Side-chain substitutions in a helical minibinder against a protein tyrosine phosphatase

The starting design was a 70-residue minibinder that laid two helices against its target, a protein tyrosine phosphatase. All structures and changes in binding described here were predicted computationally, and none was measured in the laboratory.

Target sequence: MPPIRVLFVCAKNQWRSPTAAAIYQNDARLTVRSAGLSPQSRCVVSAKLLAWADLVMVMENRHAARLRERFRAEMELPEIVSLDIPDDFPFMDATLIDLLRSAVEIQLDDWLAS

Starting binder sequence: LSPEEFQRLLQARYEAFMELRALRRAASGDDDDDEEEEEAEFRAFLSLMNTLYELYYNYYYNYVAPAAAQ

Backbone model:
Amino acid sequence: MPPIRVLFVCAKNQWRSPTAAAIYQNDARLTVRSAGLSPQSRCVVSAKLLAWADLVMVMENRHAARLRERFRAEMELPEIVSLDIPDDFPFMDATLIDLLRSAVEIQLDDWLAS
Amino acid sequence: LSPEEFQRLLQARYEAFMELRALRRAASGDDDDDEEEEEAEFRAFLSLMNTLYELYYNYYYNYVAPAAAQ
């Protein structure tokens, strides 16, 4: 089975999405990238990135809404799911990592079952 | 090295990496080849950060935390 191409998205690509990418960087099930919605992001989400992704995992439902609003007229969007991770944590925070693993594994199980 | 101090070290490394990247990006401009190299560099950095995290907490929970309880 080829790896699932997962794009992690948050608002600024500063803490939550880079942490998610880091902890899954060497997972053979996935190929991961991260991006942000804000123009100040390290990597700003684009149609090219969305076309690359099999599955987009956003940190909050409002991020999913912003993605759909911005891109739905331009392209067919990949599946977008929300991990529901609050913006309360710095990069690689141990609690953040625990929350991310729990949420991502649920989404991967759901994706594989479908 | 406490978990709090370790967290601050990771944060400092991340901020330093991002500052250096911003400086290089300003100097090199808008080159598509640079974008792939920058993403590969970020990937390598993230892999290093995850490795450090796992090593620290594996060491901490197996050796430091039990010893500190005595």
């Amino acid at each position: 089975m080829p790896p699932i191409r997962v794009l992690f998205v948050c608002a600024k690509n500063q803490w939550r999405s880079p942490t998610a990418a880091a902890i899954y960087q060497n997972d053979a099930r996935l190929t991961v990238r991260s991006a942000g919605l804000s123009p100040q992001s390290r990597c700003v989400v684009s149609a090219k990135l969305l076309a690359w992704a099999d599955l987009v995992m956003v940190m909050e439902n409002r991020h999913a809404a912003r993605l759909r609003e911005r891109f739905r007229a331009e392209m067919e969007l990949p599946e977008i799911v929300s991990l529901d991770i609050p913006d309360d944590f710095p990069f690689m925070d141990a609690t953040l990592i625990d929350l991310l693993r729990s949420a991502v594994e649920i989404q991967l199980d759901d994706w594989l079952a479908s | 090295l406490s978990p709090e101090e370790f967290q601050r070290l990771l944060q400092a490394r991340y901020e330093a990496f991002m500052e250096l990247r911003a400086l290089r990006r300003a100097a090199s401009g808008d080159d598509d080849d640079d974008e792939e190299e920058e993403e590969a560099e970020f990937r390598a950095f993230l892999s290093l950060m995850n490795t450090l995290y796992e090593l620290y907490y594996n060491y901490y929970y197996n050796y430091v935390a039990p010893a500190a309880a005595q």

On the binder's first helix, Q7 and Q11 hydrogen-bonded to the backbone of target F91, L10 touched target M92, and Y14 lay against target Q14, W15, P18 and F91. On the second, L46, M49 and Y53 covered a largely nonpolar target surface comprising A21, A22, F91, M92, A94 and I97, while E39 formed salt bridges with target R33 and R42. Each new design was made from, and compared with, the best so far, called the incumbent.

The first design combined R21→M and F42→Y, and predicted affinity was essentially unchanged. Binder R21 had hydrogen-bonded to the backbone of target R42, at the price of bringing like charges together. Methionine gave up both the bond and the repulsion, which may have offset each other. Binder Y42 kept the phenylalanine's contact with target R42 but not with P18. The starting design remained the incumbent.

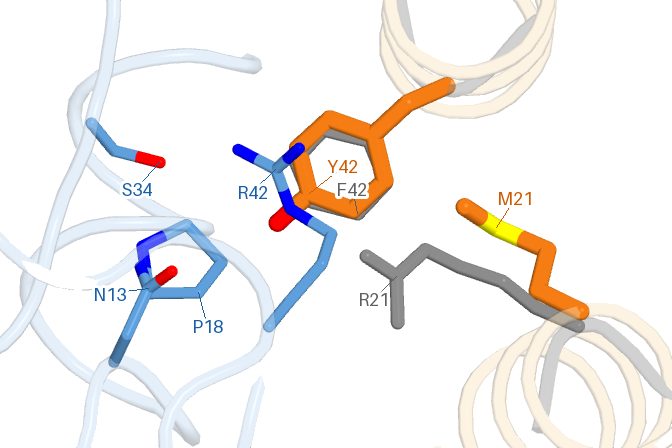
F42→Y and R21→M near target P18 and R42, with old side chains in gray, new ones in orange and target residues in blue. In every panel, a dashed line is a polar contact in that particular model; the text goes by what most predictions agree on, which may be fewer bonds.

With L46→W and E54→M, predicted affinity was far lower, and the model could not place the binder with confidence. Binder L46 had fitted against target A21, A22 and F91, whereas E54 only grazed target R101. Crowding by the bulky tryptophan was therefore the likelier cause.

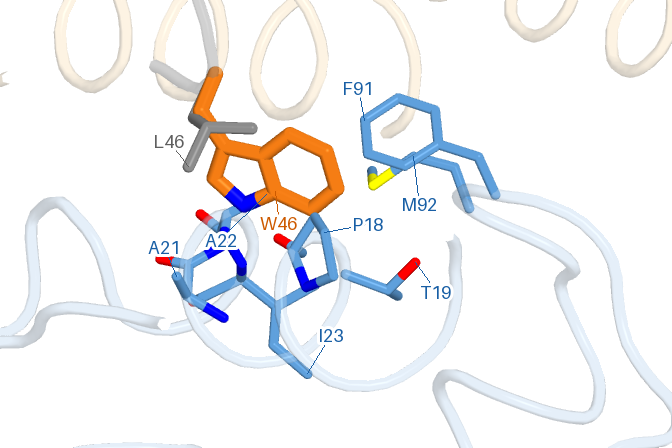
L46→W, laid onto the earlier design's pose, near target A21, A22 and F91.

L10→V, E39→Q and Y53→M together also gave much lower predicted affinity and no reliable pose. They shortened the side chain touching target M92, neutralized the partner of target R33 and R42, and removed the ring covering target M92, A94 and I97. Any of these could have contributed.

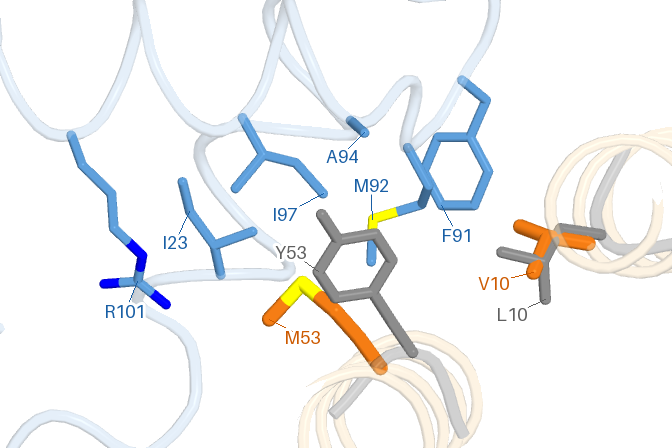
Y53→M and L10→V near target M92, A94 and I97.

The pair R25→Q and E39→M lowered predicted affinity. Binder position 25 was only marginally in contact with target R42 before and after. Methionine at 39 still lay against target R33 but could not form salt bridges, suggesting that nonpolar contact was a poor replacement for charge.

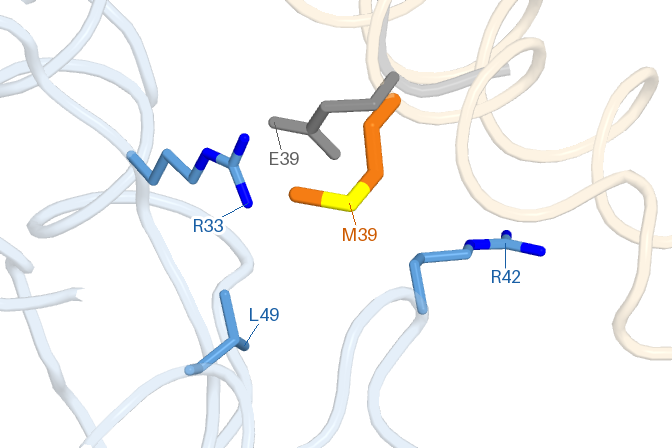
E39→M near target R33 and R42.

A design carrying L10→F, R43→H and S47→P had far lower predicted affinity and an uncertain pose. The original residues had contacted target M92, Q25 and N26, respectively. Proline could not reproduce the serine's hydrogen bond to N26 and tends to disrupt helices, making it a plausible culprit.

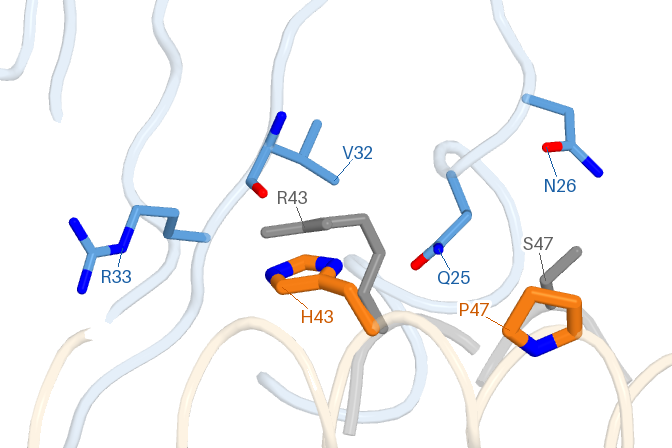
R43→H and S47→P near target Q25 and N26.

F42→Y with N58→R left predicted affinity about the same, and the incumbent stood. Binder position 58 had no consistent contact in either form. Tyrosine again retained target R42 and lost P18, so its added hydroxyl appeared to be tolerated without benefit.

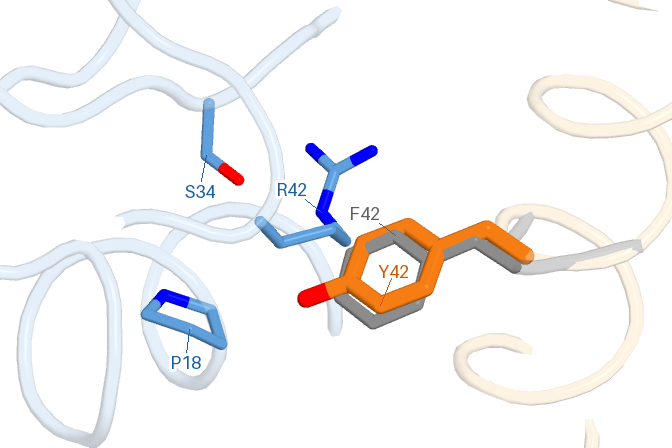
F42→Y near target P18 and R42.

When R13→M, F42→Y and R43→S were combined, predicted affinity was higher, and this design became the incumbent. Binder position 13 made no stable contact, and serine at 43 largely withdrew from target Q25, which binder S47 now touched. Binder Q11 also gained packing against target F91. Since F42→Y had accompanied no gain before, removing the arginines may have mattered more, perhaps by reducing positive charge near an arginine-bearing target surface.

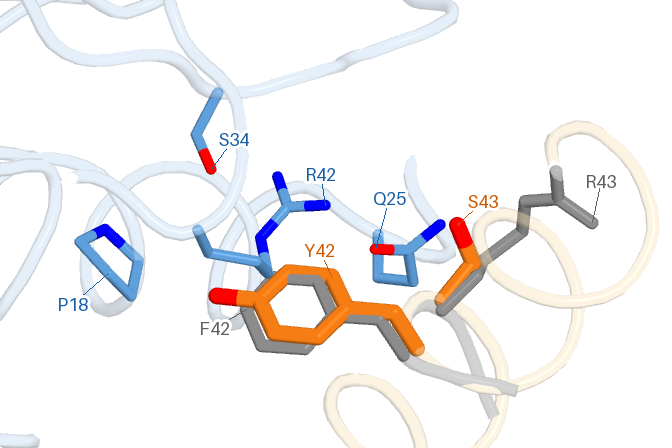
F42→Y and R43→S near target P18, Q25 and R42.

Predicted affinity was lower with Y14→H and L23→E. The smaller histidine kept the tyrosine's contact with target F91 but lost W15 and P18, and binder Q11 and E15 also lost contact with W15. Binder position 23 lay outside the interface, although a new charge there could have affected the binder's fold. The pair did not show which substitution was responsible.

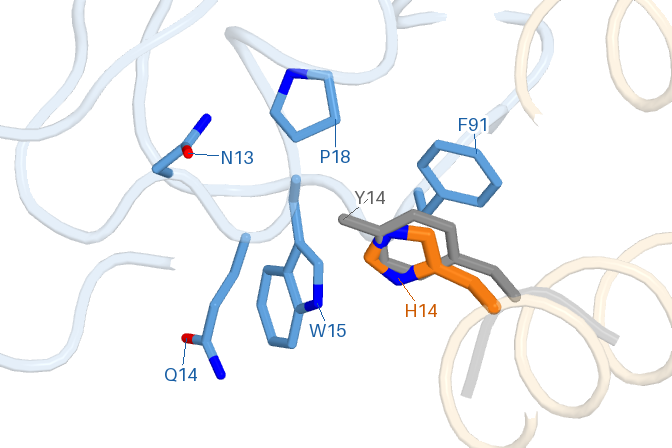
Y14→H near target W15, P18 and F91.

Q7→Y and E39→S likewise lowered predicted affinity. Tyrosine rested on target P90 and D93 but lacked the glutamine's hydrogen bond to the F91 backbone, while serine no longer reached target R33 or R42. The new ring contact apparently did not repay these polar losses.

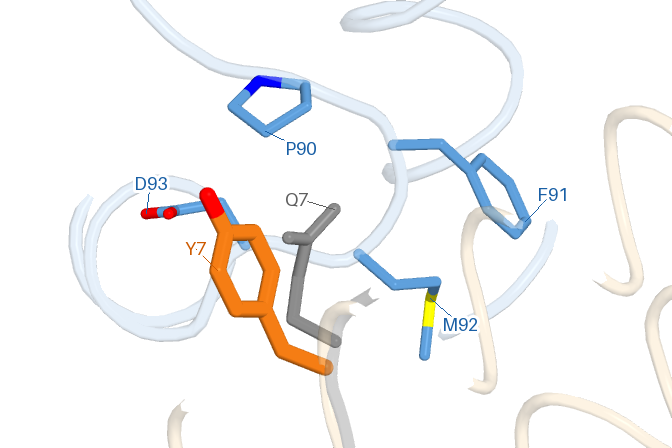
Q7→Y near target P90, F91 and D93.

For Q7→N with L46→V, predicted affinity was far lower and no dependable pose emerged. Each side chain was a carbon shorter. Asparagine may have fallen short of the target F91 backbone, and valine, which is also less suited to helices, may have underfilled the space beside target A21, A22 and F91.

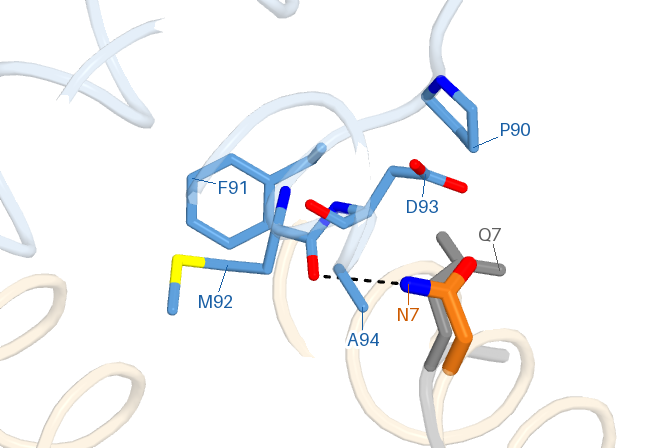
Q7→N near target P90 and F91.

Y14→H paired with A65→L gave higher predicted affinity, and both passed into a new incumbent. Histidine again kept only target F91, and binder R21 recovered its hydrogen bond to the backbone of target R42. Binder L65 made no lasting contact, so the interface offered little explanation. The opposite outcomes with Y14→H suggested that its partner substitutions mattered, and that contact of position 14 with target W15 and P18 was dispensable.

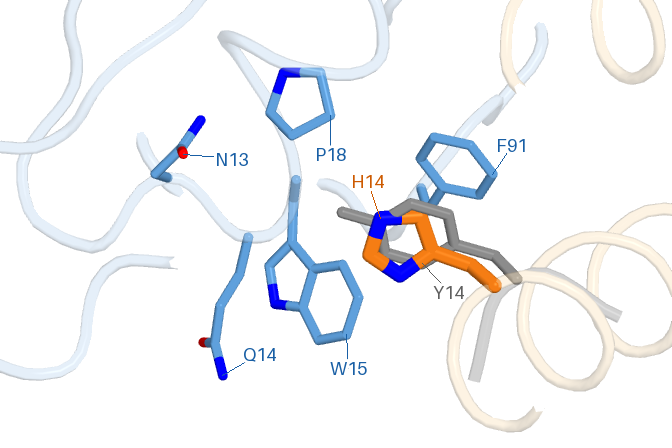
Y14→H beside target W15, P18 and F91.

E39→R and Y42→H produced much lower predicted affinity. Arginine replaced the salt bridges with a like charge beside target R33, and histidine lost the tyrosine's contact with target R42. A new salt bridge from binder E35 to target K48 did not appear to offset the probable repulsion.

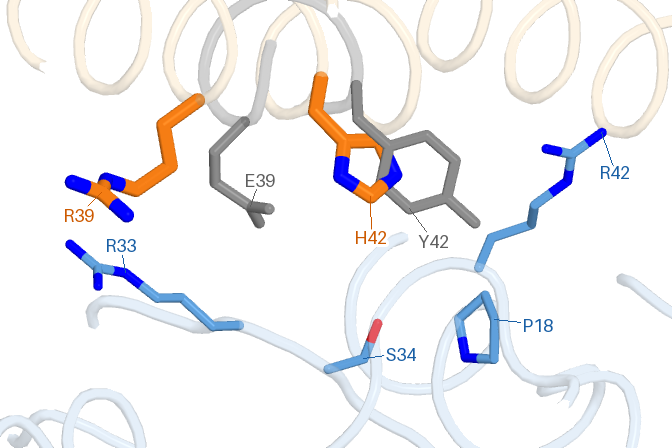
E39→R and Y42→H near target R33 and R42.

The combination of L10→M, F17→M and N62→T had lower predicted affinity. Binder M10 still touched target M92, and positions 17 and 62 remained outside the interface. Binder Q11 lost its packing against target F91, but the contacts otherwise explained little.

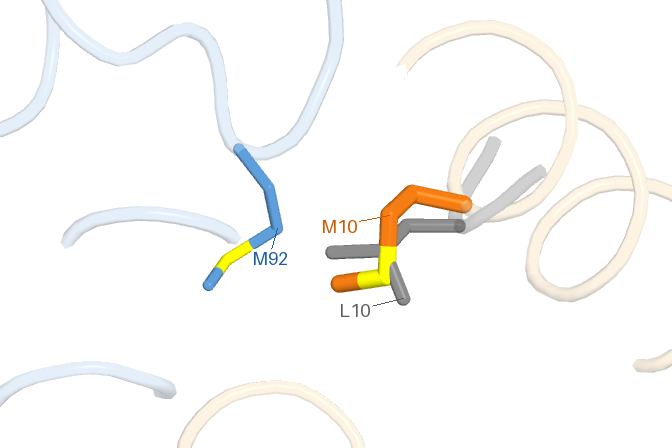
L10→M beside target M92.

After M49→F and Y53→S, predicted affinity was far lower. Phenylalanine preserved the contact with target F91, but serine lost target A94 and I97 and scarcely reached M92. Binder Q7 and Q11 also lost their hydrogen bonds to the F91 backbone. Removing the large ring, or adding bulk beside F91, may thus have unsettled the first helix as well.

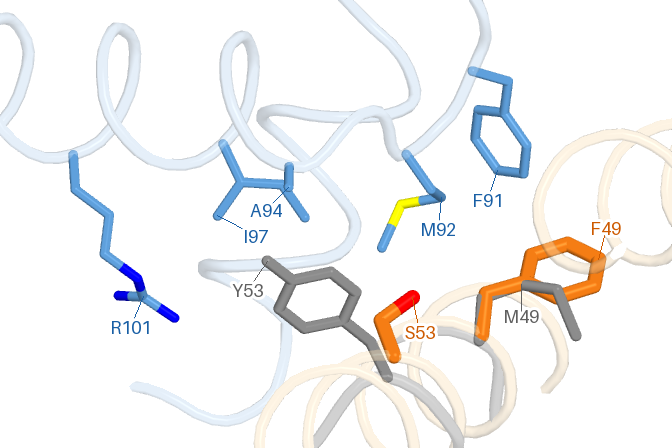
Y53→S and M49→F near target F91, M92, A94 and I97.

Q11→N, E39→D and Y42→E resulted in much lower predicted affinity, with the binder's position unresolved. The first two shortened the side chains that had reached the target F91 backbone and target R33 and R42. The third exchanged the ring lying against target R42 for an acid. Negative charge near the arginines was apparently not sufficient in this combination.

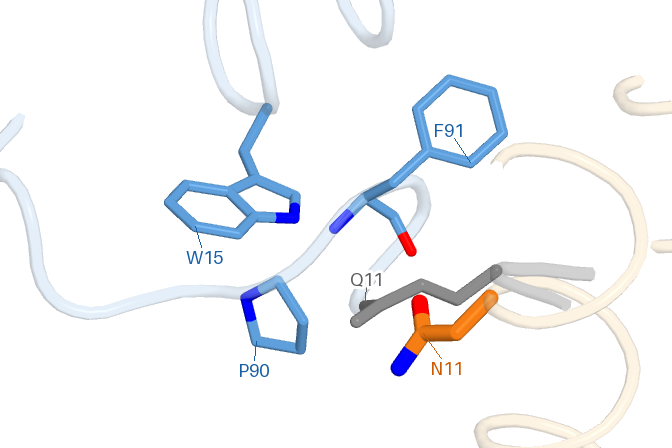
Q11→N near target W15 and F91.

With E39→Q and E54→W, predicted affinity was again lower. Glutamine, close to glutamate in shape, kept the packing against target R33 but lost the salt bridges. Tryptophan made no persistent contact where binder E54 had brushed target R101. This pointed toward the charge at position 39, although E54→W could have shared the cost.

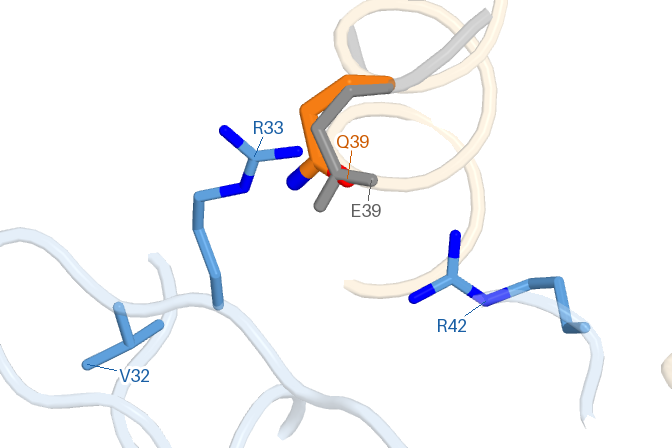
E39→Q near target R33 and R42.

A design with L10→I, E39→D and S47→Q showed far lower predicted affinity. Aspartate kept the salt bridges but no longer packed against target R33. Glutamine touched target N26 without the serine's hydrogen bond or its contact with Q25, and isoleucine touched target F91 as well as M92. Salt bridges alone were therefore not enough. Aspartate and isoleucine both favor helices less than the residues they replaced, which may have contributed.

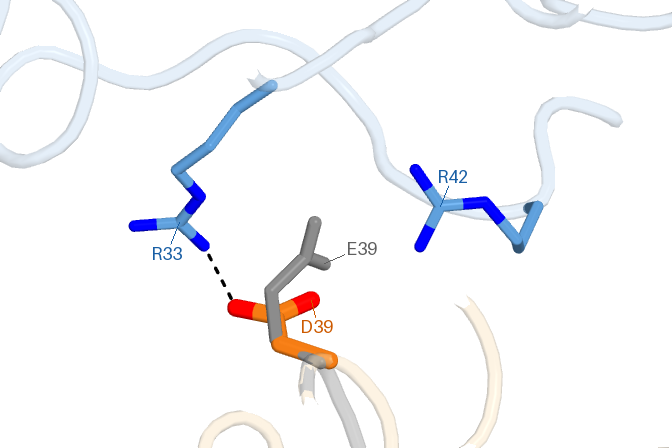
E39→D near target R33 and R42.

E39→Y with S47→Q gave lower predicted affinity. This time binder Q47 retained the hydrogen bond to target N26. Tyrosine lay against target R33 and L49 without salt bridges, and binder Y42 lost target R42. Binder E35 and E36 formed salt bridges with target K48 and R33, respectively, but seemingly did not replace the glutamate at 39.

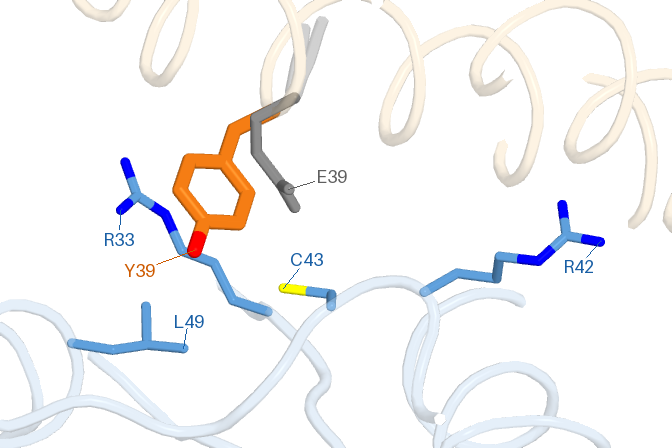
E39→Y near target R33, R42 and L49.

Y57→Q and A68→L yielded higher predicted affinity, and the design replaced the incumbent. Glutamine gave up the tyrosine's contact with target A94, and binder position 68 had no regular contact before or after. The contacts did not account for the gain, though both new residues suit a helix and may have stabilized the binder.

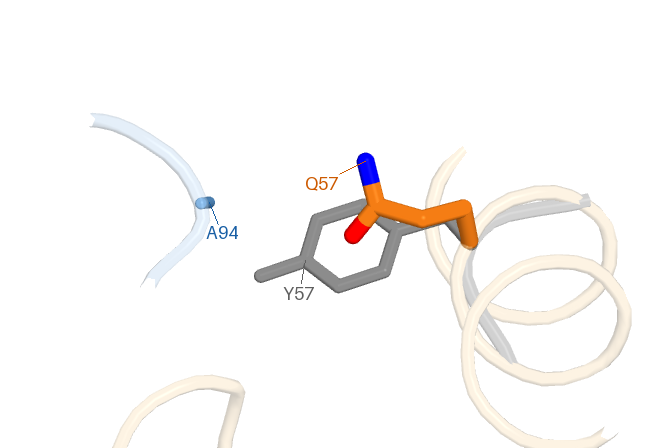
Y57→Q near target A94.

This was the best design overall. It carried R13→M, Y14→H, F42→Y, R43→S, Y57→Q, A65→L and A68→L, and had a confidently modelled interface and far higher predicted affinity than the starting design.

Final binder sequence: LSPEEFQRLLQAMHEAFMELRALRRAASGDDDDDEEEEEAEYSAFLSLMNTLYELYQNYYYNYVLPALAQ

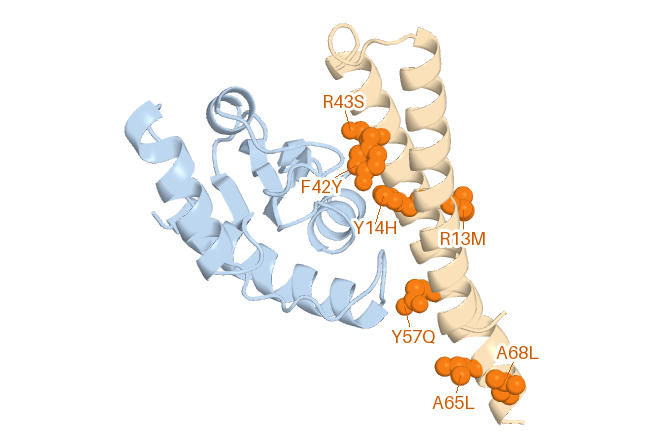
The final complex, with the target in pale blue, the binder in pale orange and side chains that differ from the start as orange spheres.

Because substitutions were always made in groups, preferences at single positions remained inferences. The predictions favored preserving the contacts around target F91 and M92: glutamines at binder positions 7 and 11 to reach the F91 backbone, leucine at 10, and methionine at 49. They favored a medium-sized leucine at 46 against target A21, A22 and F91, and a large tyrosine ring at 53 over target M92, A94 and I97. Toward target R33 and R42, they favored glutamate at 39, since every design replacing it had lower predicted affinity, with phenylalanine or tyrosine at 42. Serine at 47 suited target N26, and histidine was acceptable at 14.

The predictions disfavored shortening these glutamines or the glutamate, enlarging or shrinking L46, removing the ring at 53, placing proline within the second helix and setting positive charge against target R33. Improvements came in designs that left this core intact and altered its margins or positions outside the interface.